Q: The target is the Phage-Barnase-EndoU-ColicinE5/D-RelE like nuclease 2 domain-containing protein from the Patescibacteria group.

Target sequence: MDRIIIDAVDYRGHRVILTEKKWQEKSKQHPELKSKTFLKNLEDTIKNPEEVWEDYSDKSNKICCYKKYSKVSYVKVIIWCSSTPCNVVSAFETNKIKEEIYQPDIKRLK

Starting minibinder: MTEEEKILLEGLKLVNRVSEEYGDKKPPKKYIEELERIVERARKVAPKDHDFLERIFILYGRLGGSKYPEYEKEVEEWKKQ

All structures and changes in binding here are predictions, not measurements. What does the binder mutation E20L do?

A: Predicted affinity is lower. E20, on the binder's first helix, forms a salt bridge with target K96. Leucine has no charge to offer the lysine and makes no steady contact, which probably explains the drop. The starting design stays as the reference.

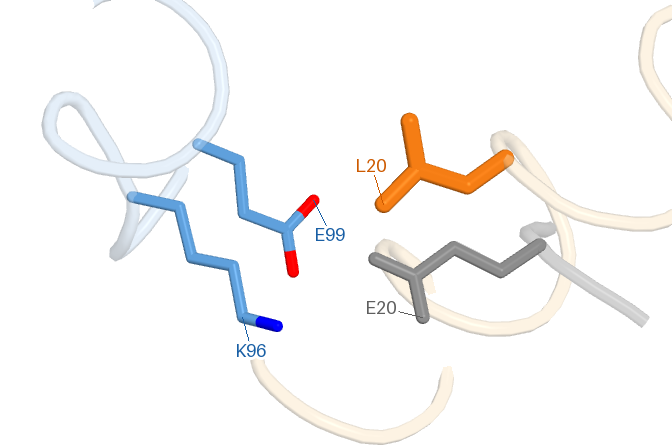
E20L near target K96 and E99, with the old side chain gray, the new one orange and target residues blue. In every panel, a dashed line is a polar contact in that particular model; some don't hold up in repeat predictions, and the text doesn't count them.

Q: What about R55S, on the binder's third helix?

A: The candidate ranks far worse. R55 lies against target Y69, hydrogen-bonds to S70 and S73, and forms a salt bridge with E93. With serine, no reliable binding position emerges. A short, neutral side chain presumably cannot serve all these partners.

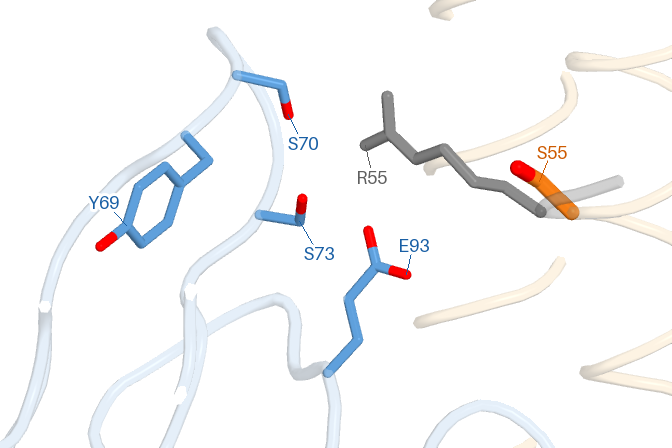
R55S with target Y69, S70, S73 and E93.

Q: And L12Y together with R62M?

A: The modelled interface deteriorates sharply, and the binder's placement becomes uncertain. In the reference, L12 on the first helix rests on target E93, T94 and N95. R62, on the third, touches target H30, P31 and F92, pairs with E32 and hydrogen-bonds to the backbone of E93. Tyrosine adds bulk and methionine removes charge, so either could be responsible.

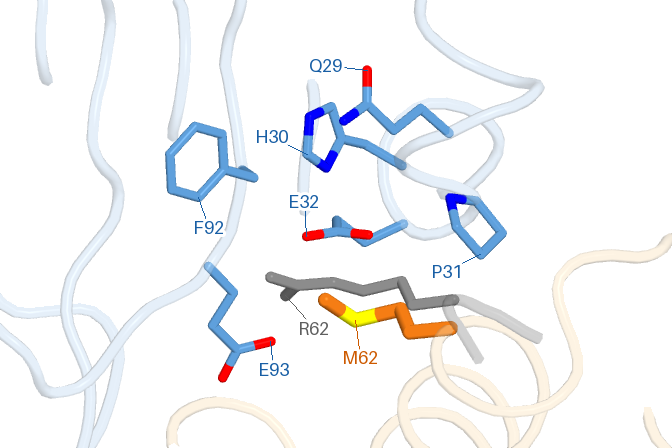
R62M with target Q29 to E32, F92 and E93.

Q: How does R55F fare?

A: It is expected to be a far weaker binder, with no dependable pose. Phenylalanine could in principle pack against target Y69, but it cannot replace arginine's hydrogen bonds or its salt bridge to E93. Taken with serine, this suggests that size alone is not what the site needs.

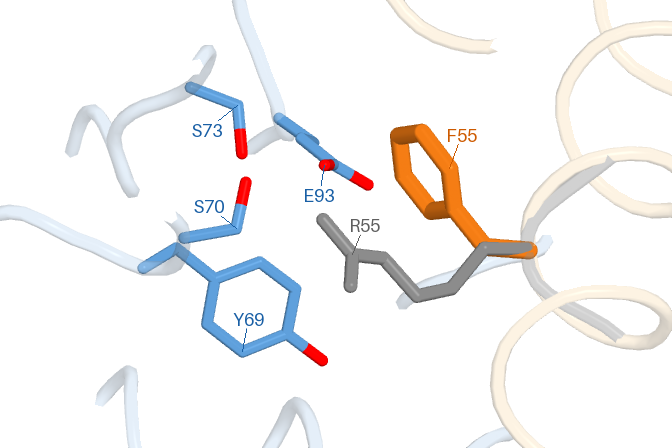
R55F laid onto the reference pose, with target Y69, S70, S73 and E93.

Q: What happens with L9E, on the first helix?

A: Predicted affinity is much higher. Glutamate lies against target V72 just as leucine does, and binder N16 gains a hydrogen bond to target N95. Its carbon stem may preserve the packing while its charged tip suits a lysine-rich neighborhood, though no new salt bridge appears. This candidate becomes the reference.

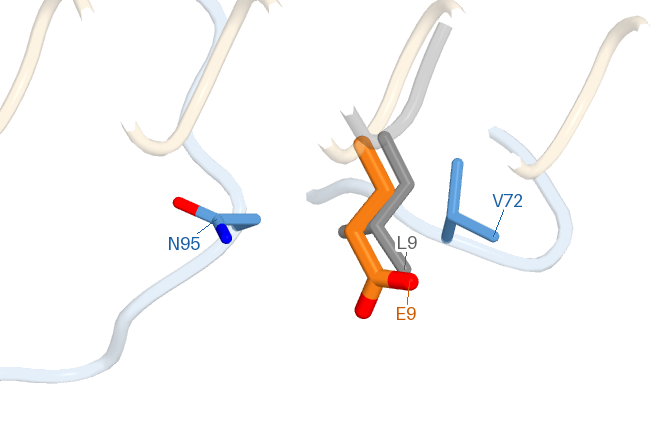
L9E with target V72 and N95.

Q: Suppose that glutamate is shortened, E9D, alongside E20M?

A: This pair is predicted to bind much more weakly. Aspartate gives up the packing on target V72 and hydrogen-bonds to N95 instead, while methionine loses the salt bridge to target K96. The shorter reach may matter, but removing the charge at binder position 20 is already unfavorable alone, so the shares are unclear.

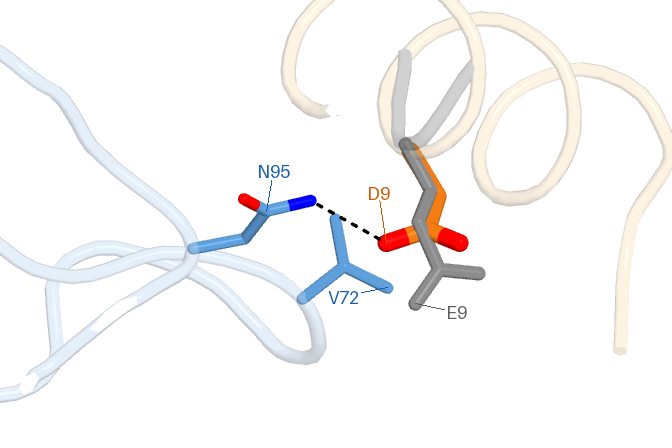
E9D with target V72 and N95.

Q: What do G61Q and R62L do together?

A: They rank far worse, and the complex has no trustworthy arrangement. Binder G61, on the third helix, only grazes target P31, and glutamine might crowd that spot. Leucine cannot reproduce R62's bonds to target E32 and the E93 backbone. The two effects cannot be separated.

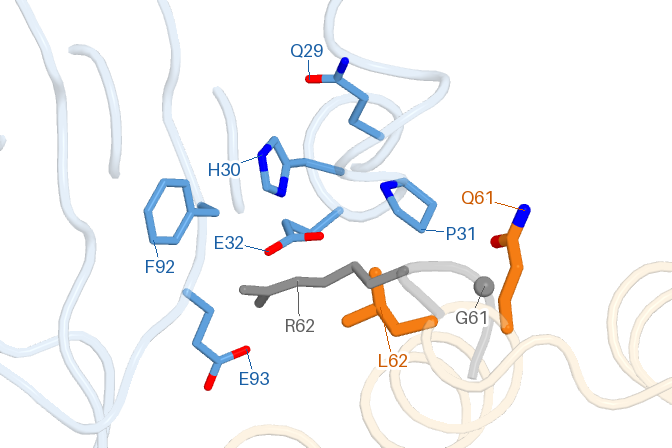
R62L and G61Q with target Q29 to E32, F92 and E93.

Q: And R62I alone?

A: Again the modelled interface deteriorates severely, leaving the pose in doubt. This time the loss belongs to one position. Isoleucine is hydrophobic, like arginine's stem, but lacks the reach and the charged tip that engage target E32 and E93. That tip is probably central.

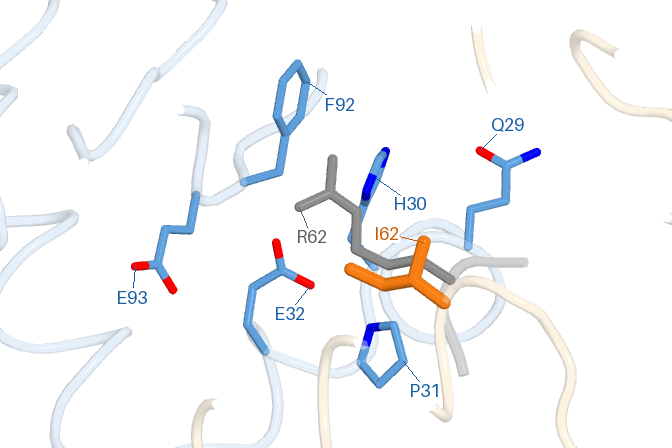
R62I with target Q29 to E32, F92 and E93.

Q: What comes of K13R with I58L?

A: The candidate is expected to be a much weaker binder. On the first helix, arginine just brushes target N95, as lysine does. On the third, leucine covers target P31 and E32, as isoleucine does. Binder L12 loses its contact with target T94, but these small shifts do not explain so large a drop.

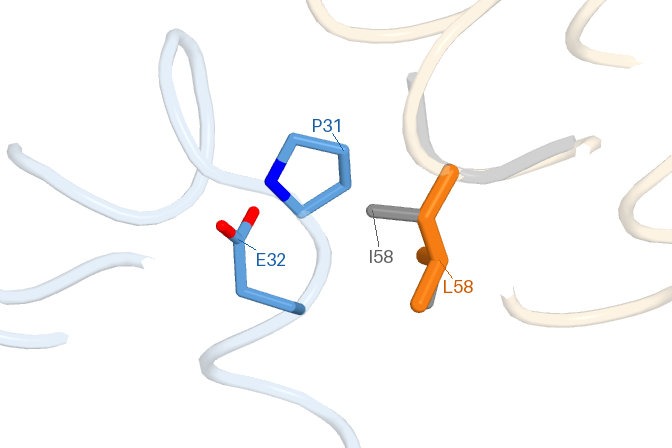
I58L with target P31 and E32.

Q: How about E20A with R62M?

A: Predicted affinity falls a long way, and no convincing pose remains. Alanine cannot pair with target K96, nor methionine with target E32. Both positions also suffer from single uncharged replacements, so both may contribute.

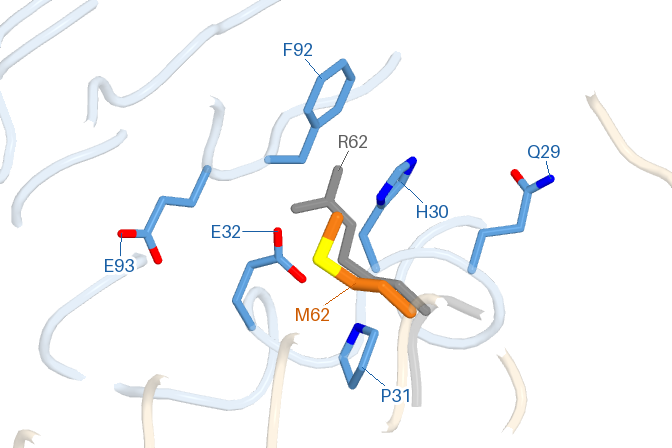
R62M beside target Q29 to E32, F92 and E93.

Q: What is the result of K13E with I58H?

A: The candidate is predicted to bind more tightly. E13 hydrogen-bonds to target N95, which lysine hardly reaches, and H58 keeps the packing on target P31 and E32. Binder N16 picks up contact with target K96, while R62 loses it with target H30. An acid may suit the lysine-bearing loop, and histidine the partly polar patch, but neither mutation is isolated. Both enter the reference.

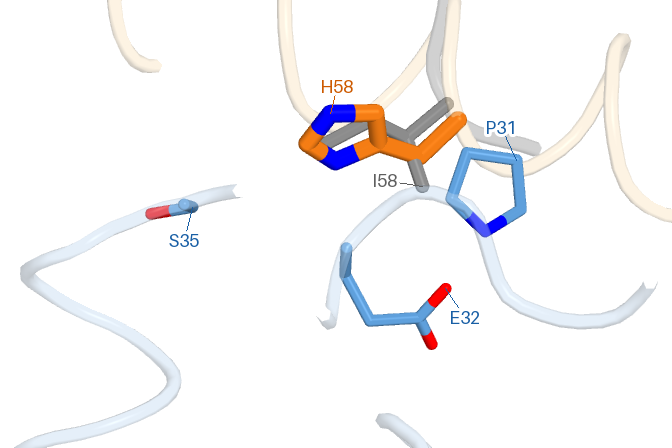
I58H with target P31, E32 and S35.

Q: And R55Y combined with Y68K?

A: That ranks far worse, with the binder's position unresolved. R55 in the reference bonds to target S70, S73 and E93, and tyrosine has a hydroxyl but no positive charge. Lysine removes the ring that binder Y68, on the fourth helix, rests on target P31. The other replacements of R55 suggest that losing it could be enough.

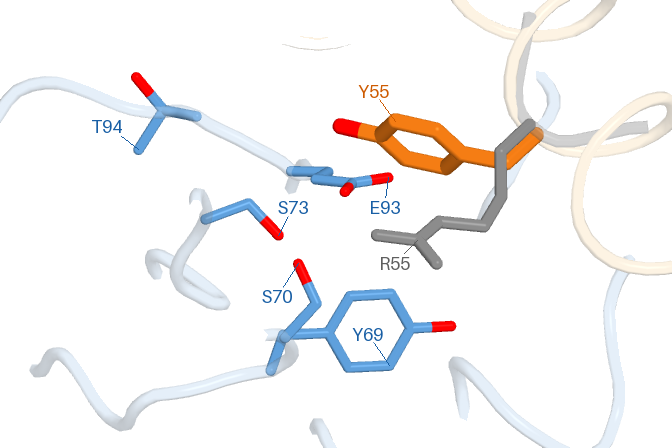
R55Y laid onto the reference pose, with target Y69, S70, S73, E93 and T94.

Q: What about L12K with E72F?

A: Much weaker binding is predicted, and the docking is unreliable. Lysine puts a charge where leucine fits against target E93 to N95, which may be costly if it is partly buried. Phenylalanine removes a salt bridge between binder E72, on the fourth helix, and target K34. Either could matter.

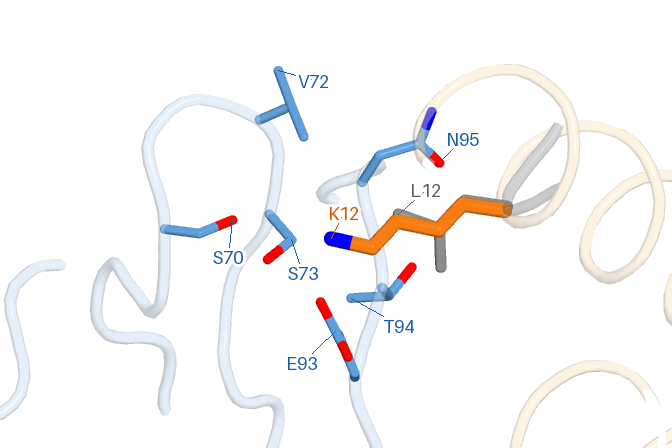
L12K laid onto the reference pose, with target S70, V72, S73 and E93 to N95.

Q: How do E5A and E54G fare?

A: The modelled interface deteriorates greatly, with no credible pose. Binder E5, on the first helix, lies along target K71 and V72, and alanine offers much less surface. Binder E54 scarcely meets target S35, but glycine could destabilize the third helix, which carries R55 and R62. The cause is not isolated.

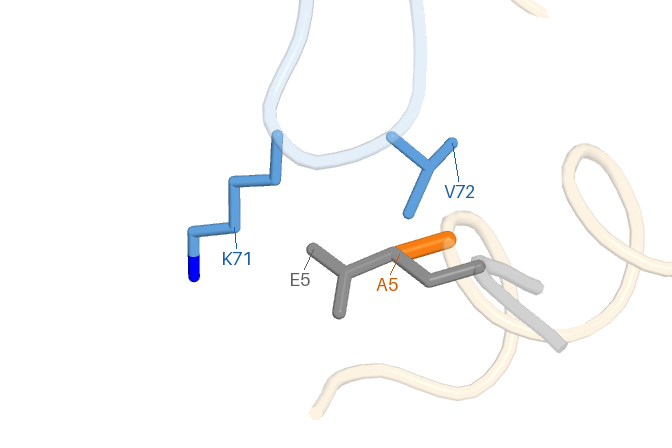
E5A with target K71 and V72.

Q: What does E20D do?

A: Predicted affinity is essentially unchanged. In the current reference E20 has no steady partner, whereas aspartate forms a salt bridge with target K98. An extra ion pair need not bring a gain, perhaps because water competes for it. The reference keeps E20.

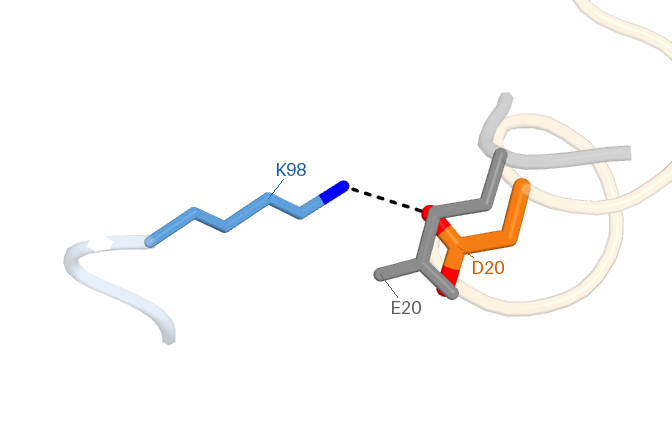
E20D with target K98.

Q: And N16E with R62M?

A: This is expected to be a far weaker binder. On the first helix, E16 still touches target K96 but trades asparagine's hydrogen bond to N95 for a salt bridge to K98, and binder E9 gains contact with target V72. M62 only skims the target, losing arginine's bonds to E32 and E93 and its packing on F92. That loss is the likelier cause, so N16E itself is hard to judge.

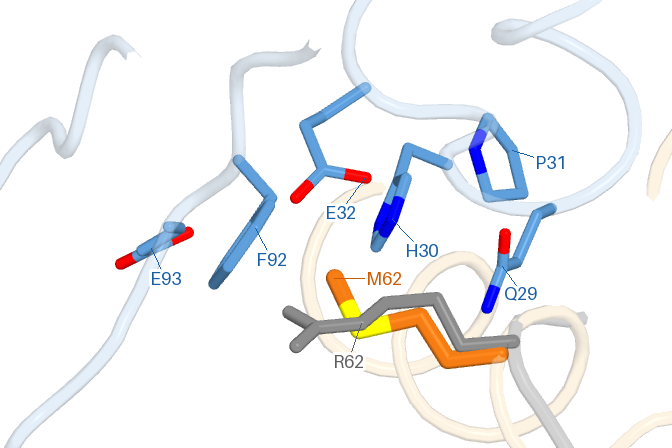
R62M near target Q29 to E32, F92 and E93.

Q: What follows from L12E with R62T?

A: The candidate ranks far worse and finds no well-defined pose. Glutamate replaces leucine's packing with a negative charge close to target E93, and threonine is short and neutral where arginine pairs with target E32. Both are plausible liabilities.

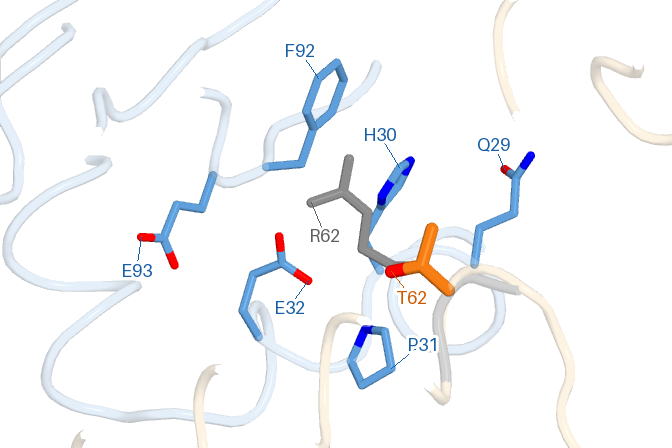
R62T laid onto the reference pose, with target Q29 to E32, F92 and E93.

Q: How about G61A with E72A?

A: The modelled interface improves. A61 settles against target P31, which glycine only grazes, while A72 gives up the salt bridge to target K34. Binder R62 regains contact with target H30, and L12 loses it with target E93. The added methyl may fill a small gap and steady the helix, although the gain belongs to the pair. The K34 bridge appears dispensable here, and both mutations join the reference.

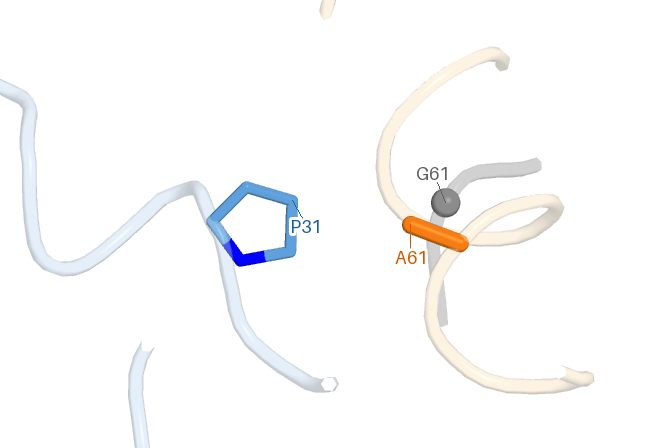
G61A with target P31.

Q: What does L12Q do?

A: Predicted affinity is much lower, and the pose becomes uncertain. Leucine in the reference sits on target T94 and N95. Glutamine is similar in size but polar, so the site seems to need a hydrophobic side chain despite its polar residues. The tyrosine, lysine and glutamate candidates fit a preference for compact, nonpolar packing, though each carries a second mutation.

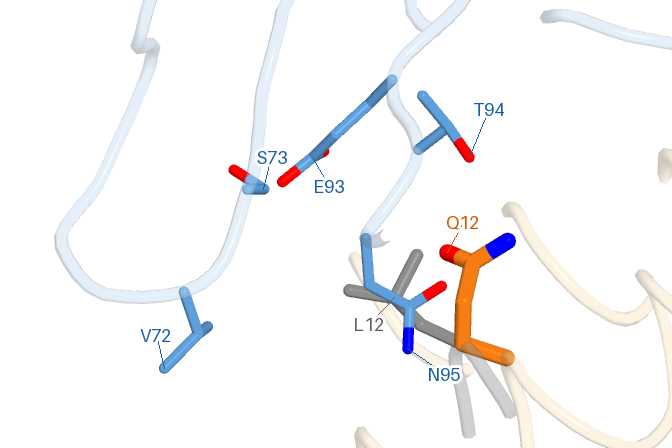
L12Q with target V72, S73 and E93 to N95.

Q: Which design is best overall?

A: The one carrying L9E, K13E, I58H, G61A and E72A. It ranks far better than the start, and its predicted interface is confident.

Final sequence: MTEEEKILEEGLELVNRVSEEYGDKKPPKKYIEELERIVERARKVAPKDHDFLERIFHLYARLGGSKYPEYAKEVEEWKKQ

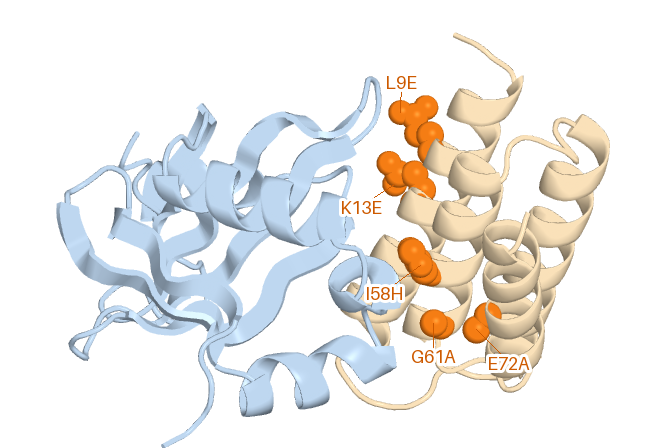
The final complex, with the target pale blue, the binder pale orange and side chains that differ from the start as orange spheres.

Q: What does this target want from a binder?

A: The predictions favor two arginines on the binder's third helix: R55 for target S70 and E93, and R62 for target E32, F92 and the E93 backbone. Every candidate replacing either ranks far worse. Around target P31, the best design places H58, a small A61 and Y68, though none is tested alone.

On the first helix, the predictions favor a hydrophobic L12 against target T94 and N95, surrounded by acidic and polar side chains. Glutamate is clearly preferred to leucine at binder position 9. Binder E5 and L8 cover target V72, E13 and N16 hydrogen-bond to target N95, and an acid at binder position 20 faces target K96 or K98.

The changes to avoid are neutral replacements for the arginines, a polar side chain at binder position 12 and loss of the charge at 20. Even conservative swaps deserve caution, since K13R with I58L is predicted to bind far more weakly while keeping nearly the same contacts.